Engineer: The target is ribosome-binding factor A from Eubacteriales: MPKTLRSGRLNEEIMREVSDIVKNGMKDPRISQMTSVLRAEVTRDLSFAKVYVSVYGDEAARKDTLEALVAARGYIRSELAKRLSLRRVPALIFVMDDSIEYAIHMSKLIDDVIQDDQHEEE
The starting nanobody, numbered sequentially along its chain, is: QVQLQESGGGLVQPGGSLRLSCAASGTSSRFYAMGWYRQAPGKERELVASIYNGGETDYAESVEGRFTISRDNVKNTLYLQMNSLKPEDTAMYYCRDFLRESWGQGTQVTVSS

Structure prediction before any mutation:
Amino acid sequence: MPKTLRSGRLNEEIMREVSDIVKNGMKDPRISQMTSVLRAEVTRDLSFAKVYVSVYGDEAARKDTLEALVAARGYIRSELAKRLSLRRVPALIFVMDDSIEYAIHMSKLIDDVIQDDQHEEE
Amino acid sequence: QVQLQESGGGLVQPGGSLRLSCAASGTSSRFYAMGWYRQAPGKERELVASIYNGGETDYAESVEGRFTISRDNVKNTLYLQMNSLKPEDTAMYYCRDFLRESWGQGTQVTVSS
């Protein structure tokens, strides 16, 4: 195996495990059920992992979810370390992906589904 | 894109105080996670304080109780209040935007023995 694949795998493992922890391992009612972990990016010095999340919902749901995740970052990091069997994992930075780009992407995805349905009727 | 500029360093006697500032400029309207690092001569750069977009903070054990990180979202400025300074706090201090992985130029803090 190429030696460089470990960093790419770490990003994917962090994304998967954090997604599961947020979905199934937390009981905080501030965390919206429409929360998705989109990706994780570990910094080059391995000190932080940027965890990009999205919340489909209003501004209050997004704010509450982000606050809950940030407050729980130590707990989530500890759970992540257990799941990856590592003594140390990067500290977590939660980034809300509520940019215009994400909104446009979701709008295009919905439009594409509607367009495909119309083509199938023809 | 963000540009970071530190200020407030200088020469201070042991037991004294300094307040460092890090002004952020550019197109960003949102801080997510920021921190202060320091690098003493002959040593590796170390993280001393961090602040997250929920306002939560972390400190290195060596500065806890003496240093306070804070931010002003209106001015886009990060602060480090350093109290009870010791000669071992002598270092170049850098601010960092963790999301954008950007560094400031650094400001020198010298605590004379």

Analyst: All structures and outcomes here come from a prediction model, so real binding may differ.

Engineer: What does Arg96Lys, in the binder's CDR3, do?

Analyst: The starting design has no reliable placement on the target, so Arg96 has no known partner. The lysine design ranks lower. It keeps the positive charge, but its placement is also uncertain, and no contact explains the drop.

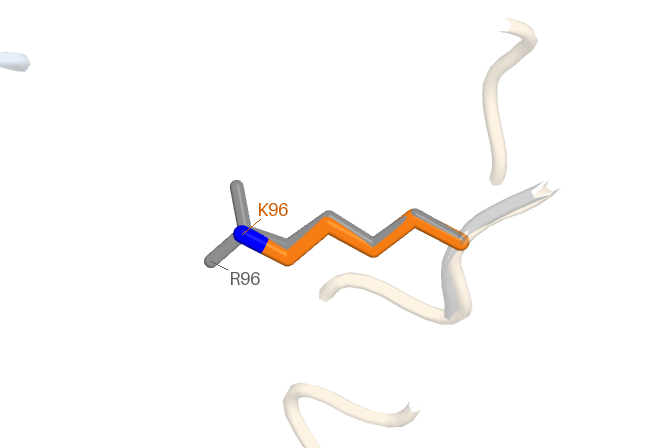
Arg96Lys, with the old side chain gray and the new one orange; target residues, blue in these close-ups, are too distant to appear here. These views use one predicted model apiece and draw its polar contacts as dashes; the text follows the consensus of the predictions, so the two can differ.

Engineer: And Tyr52Arg, in CDR2?

Analyst: Tyr52 has no dependable contacts either. Trading its aromatic ring for a flexible, charged chain ranks lower than the start. The model still cannot settle on a pose, leaving the reason open.

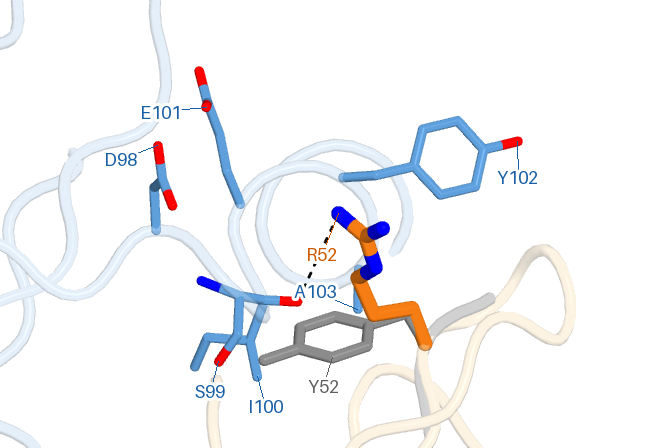
Tyr52Arg, with the old binder overlaid on the new pose, near target residues Asp98 to Ala103.

Engineer: What about reversing a charge in CDR3 with Glu101Arg?

Analyst: What Glu101 touches is unknown at this stage. The reversal ranks lower, and the arginine finds no partner that can be trusted.

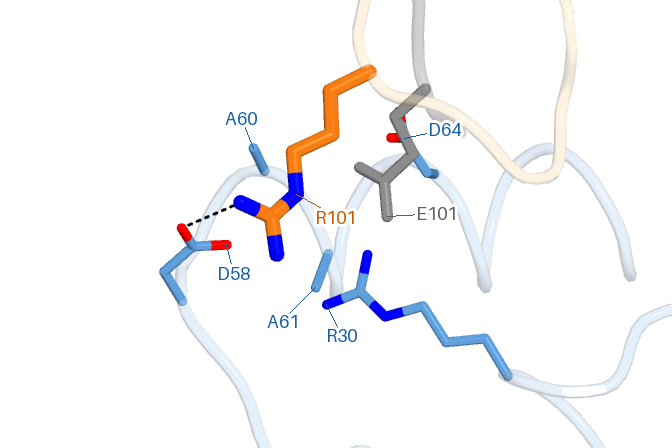
Glu101Arg, overlaid on the new pose, with target Arg30, Asp58, Ala60, Ala61 and Asp64.

Engineer: How does Tyr32Met, in CDR1, compare?

Analyst: Tyr32 has no established contacts, and the two designs rank about level. Methionine offers a flexible nonpolar chain in place of the ring, but the pose stays unresolved. The start remains the working design.

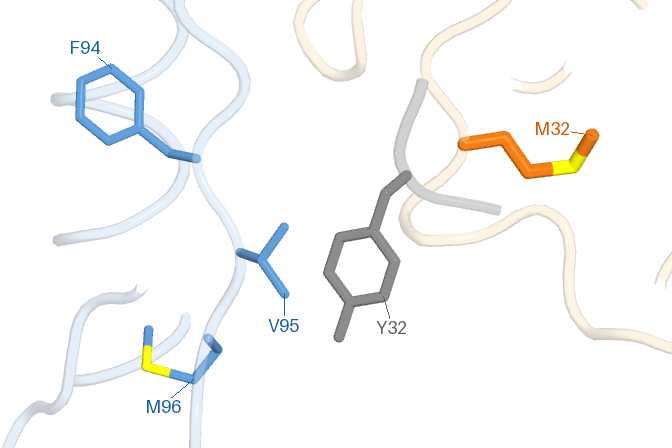
Tyr32Met beside target Phe94, Val95 and Met96.

Engineer: What happens with Asp58Gln, in CDR2?

Analyst: This removes a negative charge with no assigned partner, and the design ranks lower. The charge may matter, although without a credible pose that is a guess.

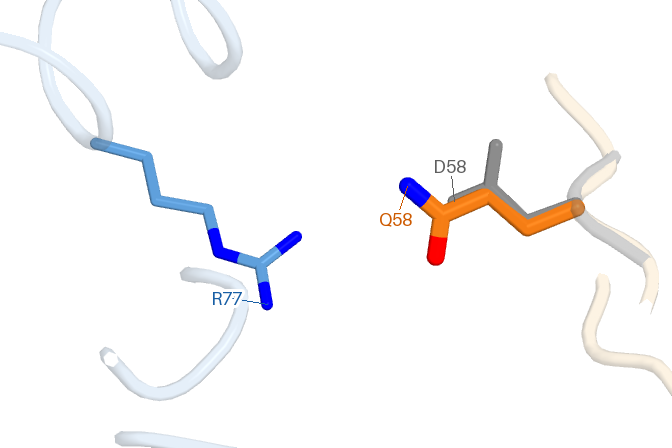
Asp58Gln, overlaid on the new pose, with target Arg77.

Engineer: Suppose the substitution is Glu101Tyr.

Analyst: The glutamate, its contacts still unknown, gives way to a neutral ring. The result ranks below the start and again lacks a firm placement. Both replacements so far remove the acid, which hints that it is useful.

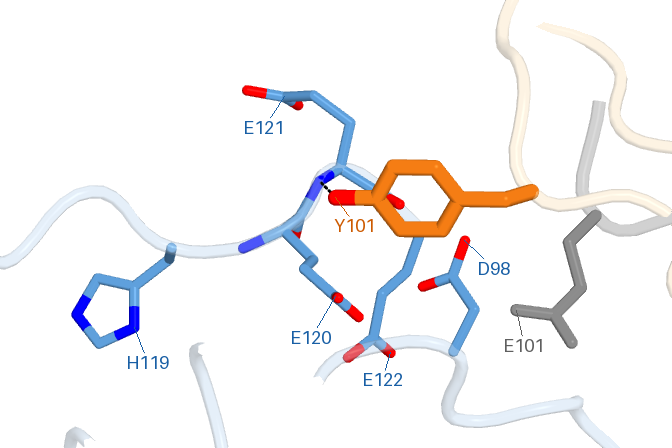
Glu101Tyr, overlaid on the new pose, with target Asp98 and His119 to Glu122.

Engineer: What does Glu56Asp do in CDR2?

Analyst: Glu56 has no identifiable partner, and the substitution shortens it by a single methylene. This design ranks far higher and becomes the working design. There is now a confident pose, with Asp56 lying against the target's helical Arg73 and forming a salt bridge to it. Both residues are acids, so charge alone cannot explain the gain. The shorter, less flexible chain probably holds its carboxylate where the arginine can pair with it.

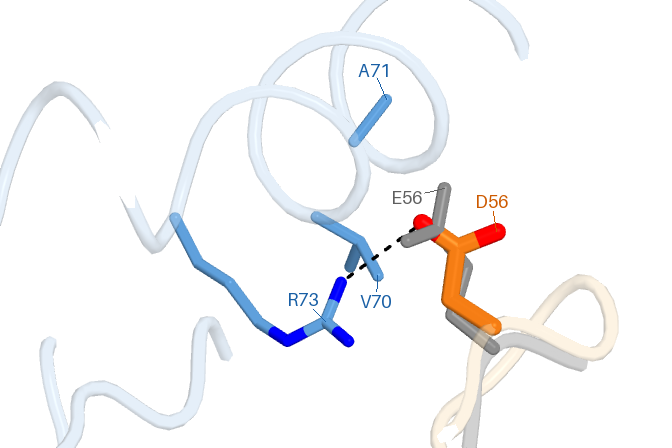
Glu56Asp with target Val70, Ala71 and Arg73.

Engineer: On that background, what about Glu101Ser?

Analyst: Glu101 now rests against target Thr43 and forms a salt bridge with target Lys50, on a strand. With serine the design ranks far lower, and the pose becomes uncertain again. Serine is short and neutral, so the likely cause is the loss of that charge pair.

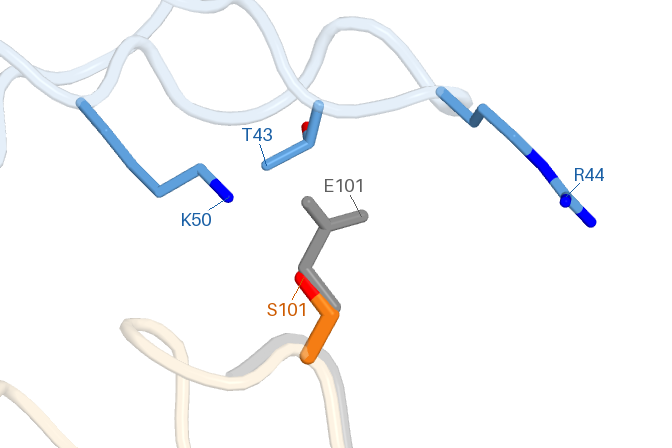
Glu101Ser, laid onto the earlier pose, with target Thr43, Arg44 and Lys50.

Engineer: How does Asn53Glu, in CDR2, fare?

Analyst: Asn53 only grazes the target's helical Leu66 and Val70. The glutamate design ranks higher, so it is carried forward along with Asp56. Glu53 packs against Leu66, perhaps because its extra methylene reaches that nonpolar surface better. It shows no salt bridge, so the contacts give no reason to credit its charge.

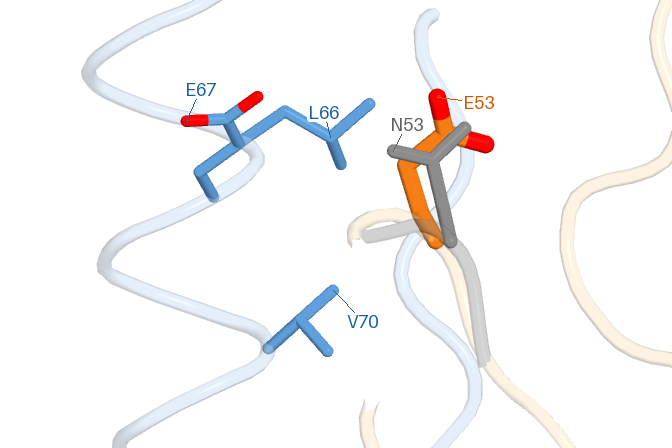
Asn53Glu with target Leu66, Glu67 and Val70.

Engineer: What if the binder takes Asp56Tyr?

Analyst: Asp56 sits against target Val70 and Arg73, pairing with the arginine's charge. Tyrosine ranks far lower. It keeps the Val70 contact but loses Arg73. Elsewhere, binder Glu101 gains a hydrogen bond to the backbone of target Arg44, while binder Leu99 comes off target Val95. The missing salt bridge is the most plausible cause, since a neutral ring cannot replace it.

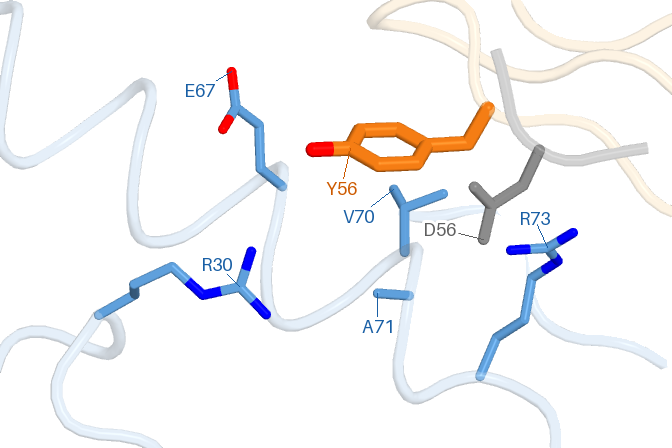
Asp56Tyr with target Arg30, Glu67, Val70, Ala71 and Arg73.

Engineer: And Glu101Asn?

Analyst: Glu101 still contacts target Thr43 and pairs with Lys50. The asparagine design falls far below the working design in rank, and its placement is no longer reliable. An amide can form hydrogen bonds, but this one is uncharged and shorter than glutamate. Polarity alone seems insufficient here.

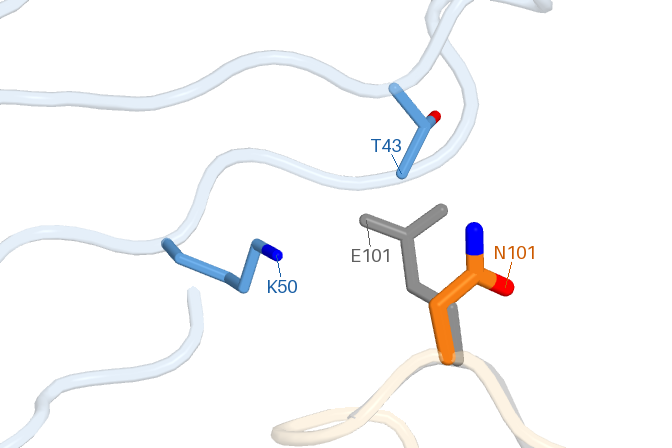
Glu101Asn, laid onto the earlier pose, with target Thr43 and Lys50.

Engineer: What comes of Phe98Ile, in CDR3?

Analyst: Phe98 lies against Phe48 and Ile93, a hydrophobic patch on the target's strands. Isoleucine ranks higher and joins Asp56 and Glu53 in the working design. It keeps the same partners, while the surrounding contacts change. Binder Tyr37 gains a hydrogen bond to target Ser47, and binder Leu47 and Tyr52 close onto Phe48. Meanwhile, binder Tyr32 stops packing against target Leu66 and Met96, and Glu53 leaves Leu66. The smaller side chain may let the binder settle more closely around Phe48, outweighing those losses.

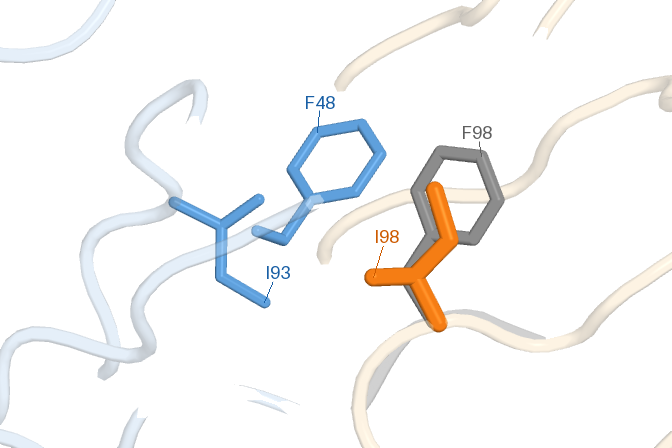
Phe98Ile with target Phe48 and Ile93.

Engineer: What does adding a side chain in CDR2 with Gly54Leu do?

Analyst: Gly54 has no consistent contact with the target. The rank is essentially unchanged, so glycine stays. Leu54 packs against target Leu66, Glu67 and Val70, and binder Glu53 gains contact with Val70 and a salt bridge to Arg73. Binder Tyr32 moves its hydrogen bond from the backbone of target Met96 to that of Phe94. However, binder Tyr37 loses its bond to Ser47, and binder Tyr52 leaves Val70. The gains and losses appear to cancel.

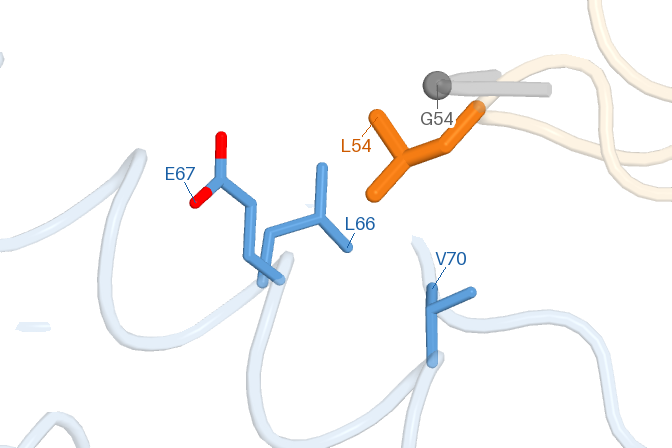
Gly54Leu with target Leu66, Glu67 and Val70.

Engineer: What about the isomer swap Leu99Ile, in CDR3?

Analyst: Leu99 packs against target Val95, and its backbone forms a hydrogen bond with target Lys50. The isoleucine design ranks lower. It keeps those contacts and adds packing against Lys50 and Ile93. Binder Tyr32 also regains its packing on Leu66 and Met96, as Glu53 does on Leu66. But binder Tyr37 and Arg96 lose their hydrogen bonds to target Ser47, and binder Tyr52 comes away from Val70. Branching closer to the backbone may nudge the loop, costing bonds that the extra packing does not repay.

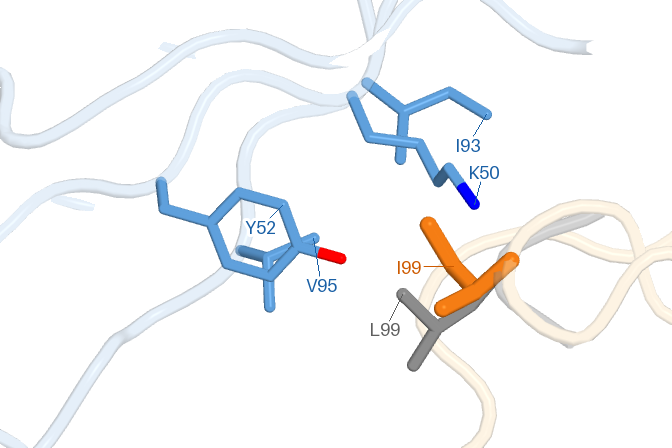
Leu99Ile with target Lys50, Tyr52, Ile93 and Val95.

Engineer: How does Asp56Trp compare?

Analyst: Asp56 holds its salt bridge to target Arg73 and touches Val70. With tryptophan, the design ranks far lower. The pose shifts, and the ring lies along target Leu66, Glu67 and Val70, away from the arginine. Binder Leu99 gains packing on Lys50 and Ile93, but binder Tyr32 and Tyr37 lose their hydrogen bonds to the Met96 backbone and Ser47, and binder Tyr52 loses Val70. As with tyrosine, a large nonpolar surface seems a poor exchange for a well-placed charge.

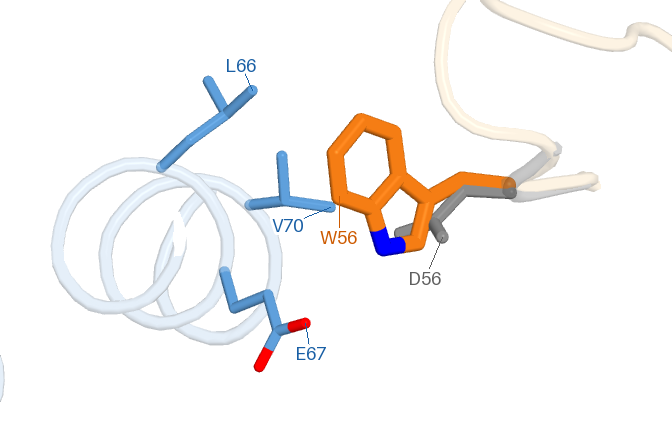
Asp56Trp, with the old binder overlaid on the new pose, beside target Leu66, Glu67 and Val70.

Engineer: What does Glu101Ser do now that Glu53 and Ile98 are present?

Analyst: Here Glu101 touches target Thr43, forms a hydrogen bond with the Arg44 backbone and pairs with Lys50. Serine once more ranks far lower. It makes no lasting contact, and binder Tyr37 and Arg96 lose their bonds to target Ser47. New packing by binder Glu53 on Leu66 and Leu99 on Lys50 does not compensate. Every replacement tried at 101 removes the negative charge and ranks lower, which suggests that the glutamate anchors CDR3.

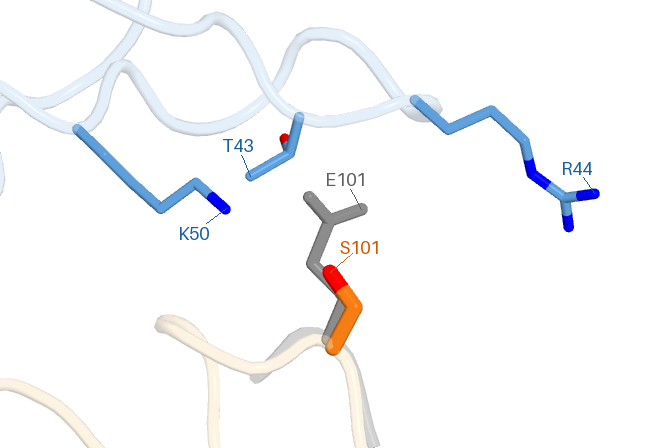
Glu101Ser with target Thr43, Arg44 and Lys50.

Engineer: Which design is best overall?

Analyst: The one combining Glu56Asp, Asn53Glu and Phe98Ile. It ranks far higher than the start and has a confidently predicted interface. Its sequence is: QVQLQESGGGLVQPGGSLRLSCAASGTSSRFYAMGWYRQAPGKERELVASIYEGGDTDYAESVEGRFTISRDNVKNTLYLQMNSLKPEDTAMYYCRDILRESWGQGTQVTVSS

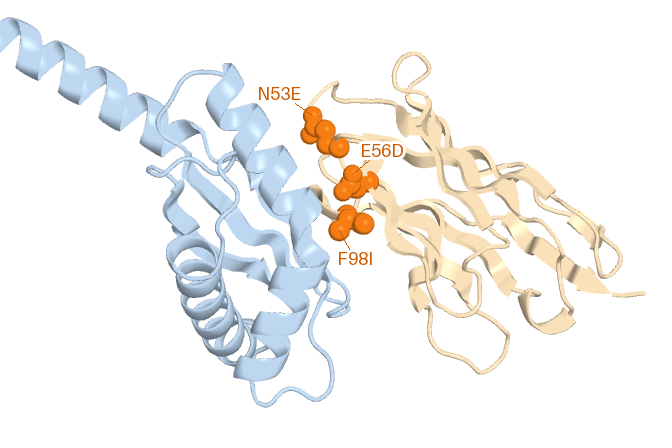
The whole final complex, with the target pale blue, the binder pale orange and side chains that differ from the start as orange spheres.

Engineer: So what does this target want from a binder?

Analyst: The predictions favor acids on either side of a hydrophobic patch. On one side, target Arg73 forms salt bridges with binder Asp56 and Asp58 and a hydrogen bond with the Thr57 backbone. Position 56 does best with the short aspartate. On the other side, binder Glu101 reaches target Lys50 and the Arg44 backbone, while binder Arg96 pairs with target Asp45 and joins Tyr37 in bonding to target Ser47.

Between them, the predictions favor nonpolar side chains of the right shape. Binder Ile98 covers target Phe48 and Ile93, helped by Leu47 and Tyr52 on the former and Ala33 on the latter. Binder Leu99 and Tyr32 rest on target Val95. Glutamate is preferred to asparagine at binder position 53, though its Leu66 contact does not persist in the final design.

The predictions argue against bulky aromatics at 56, removing the acid at 101 and isoleucine at 99. Extra packing is not expected to help binding when it comes at the cost of the salt bridges or the hydrogen bonds to target Ser47.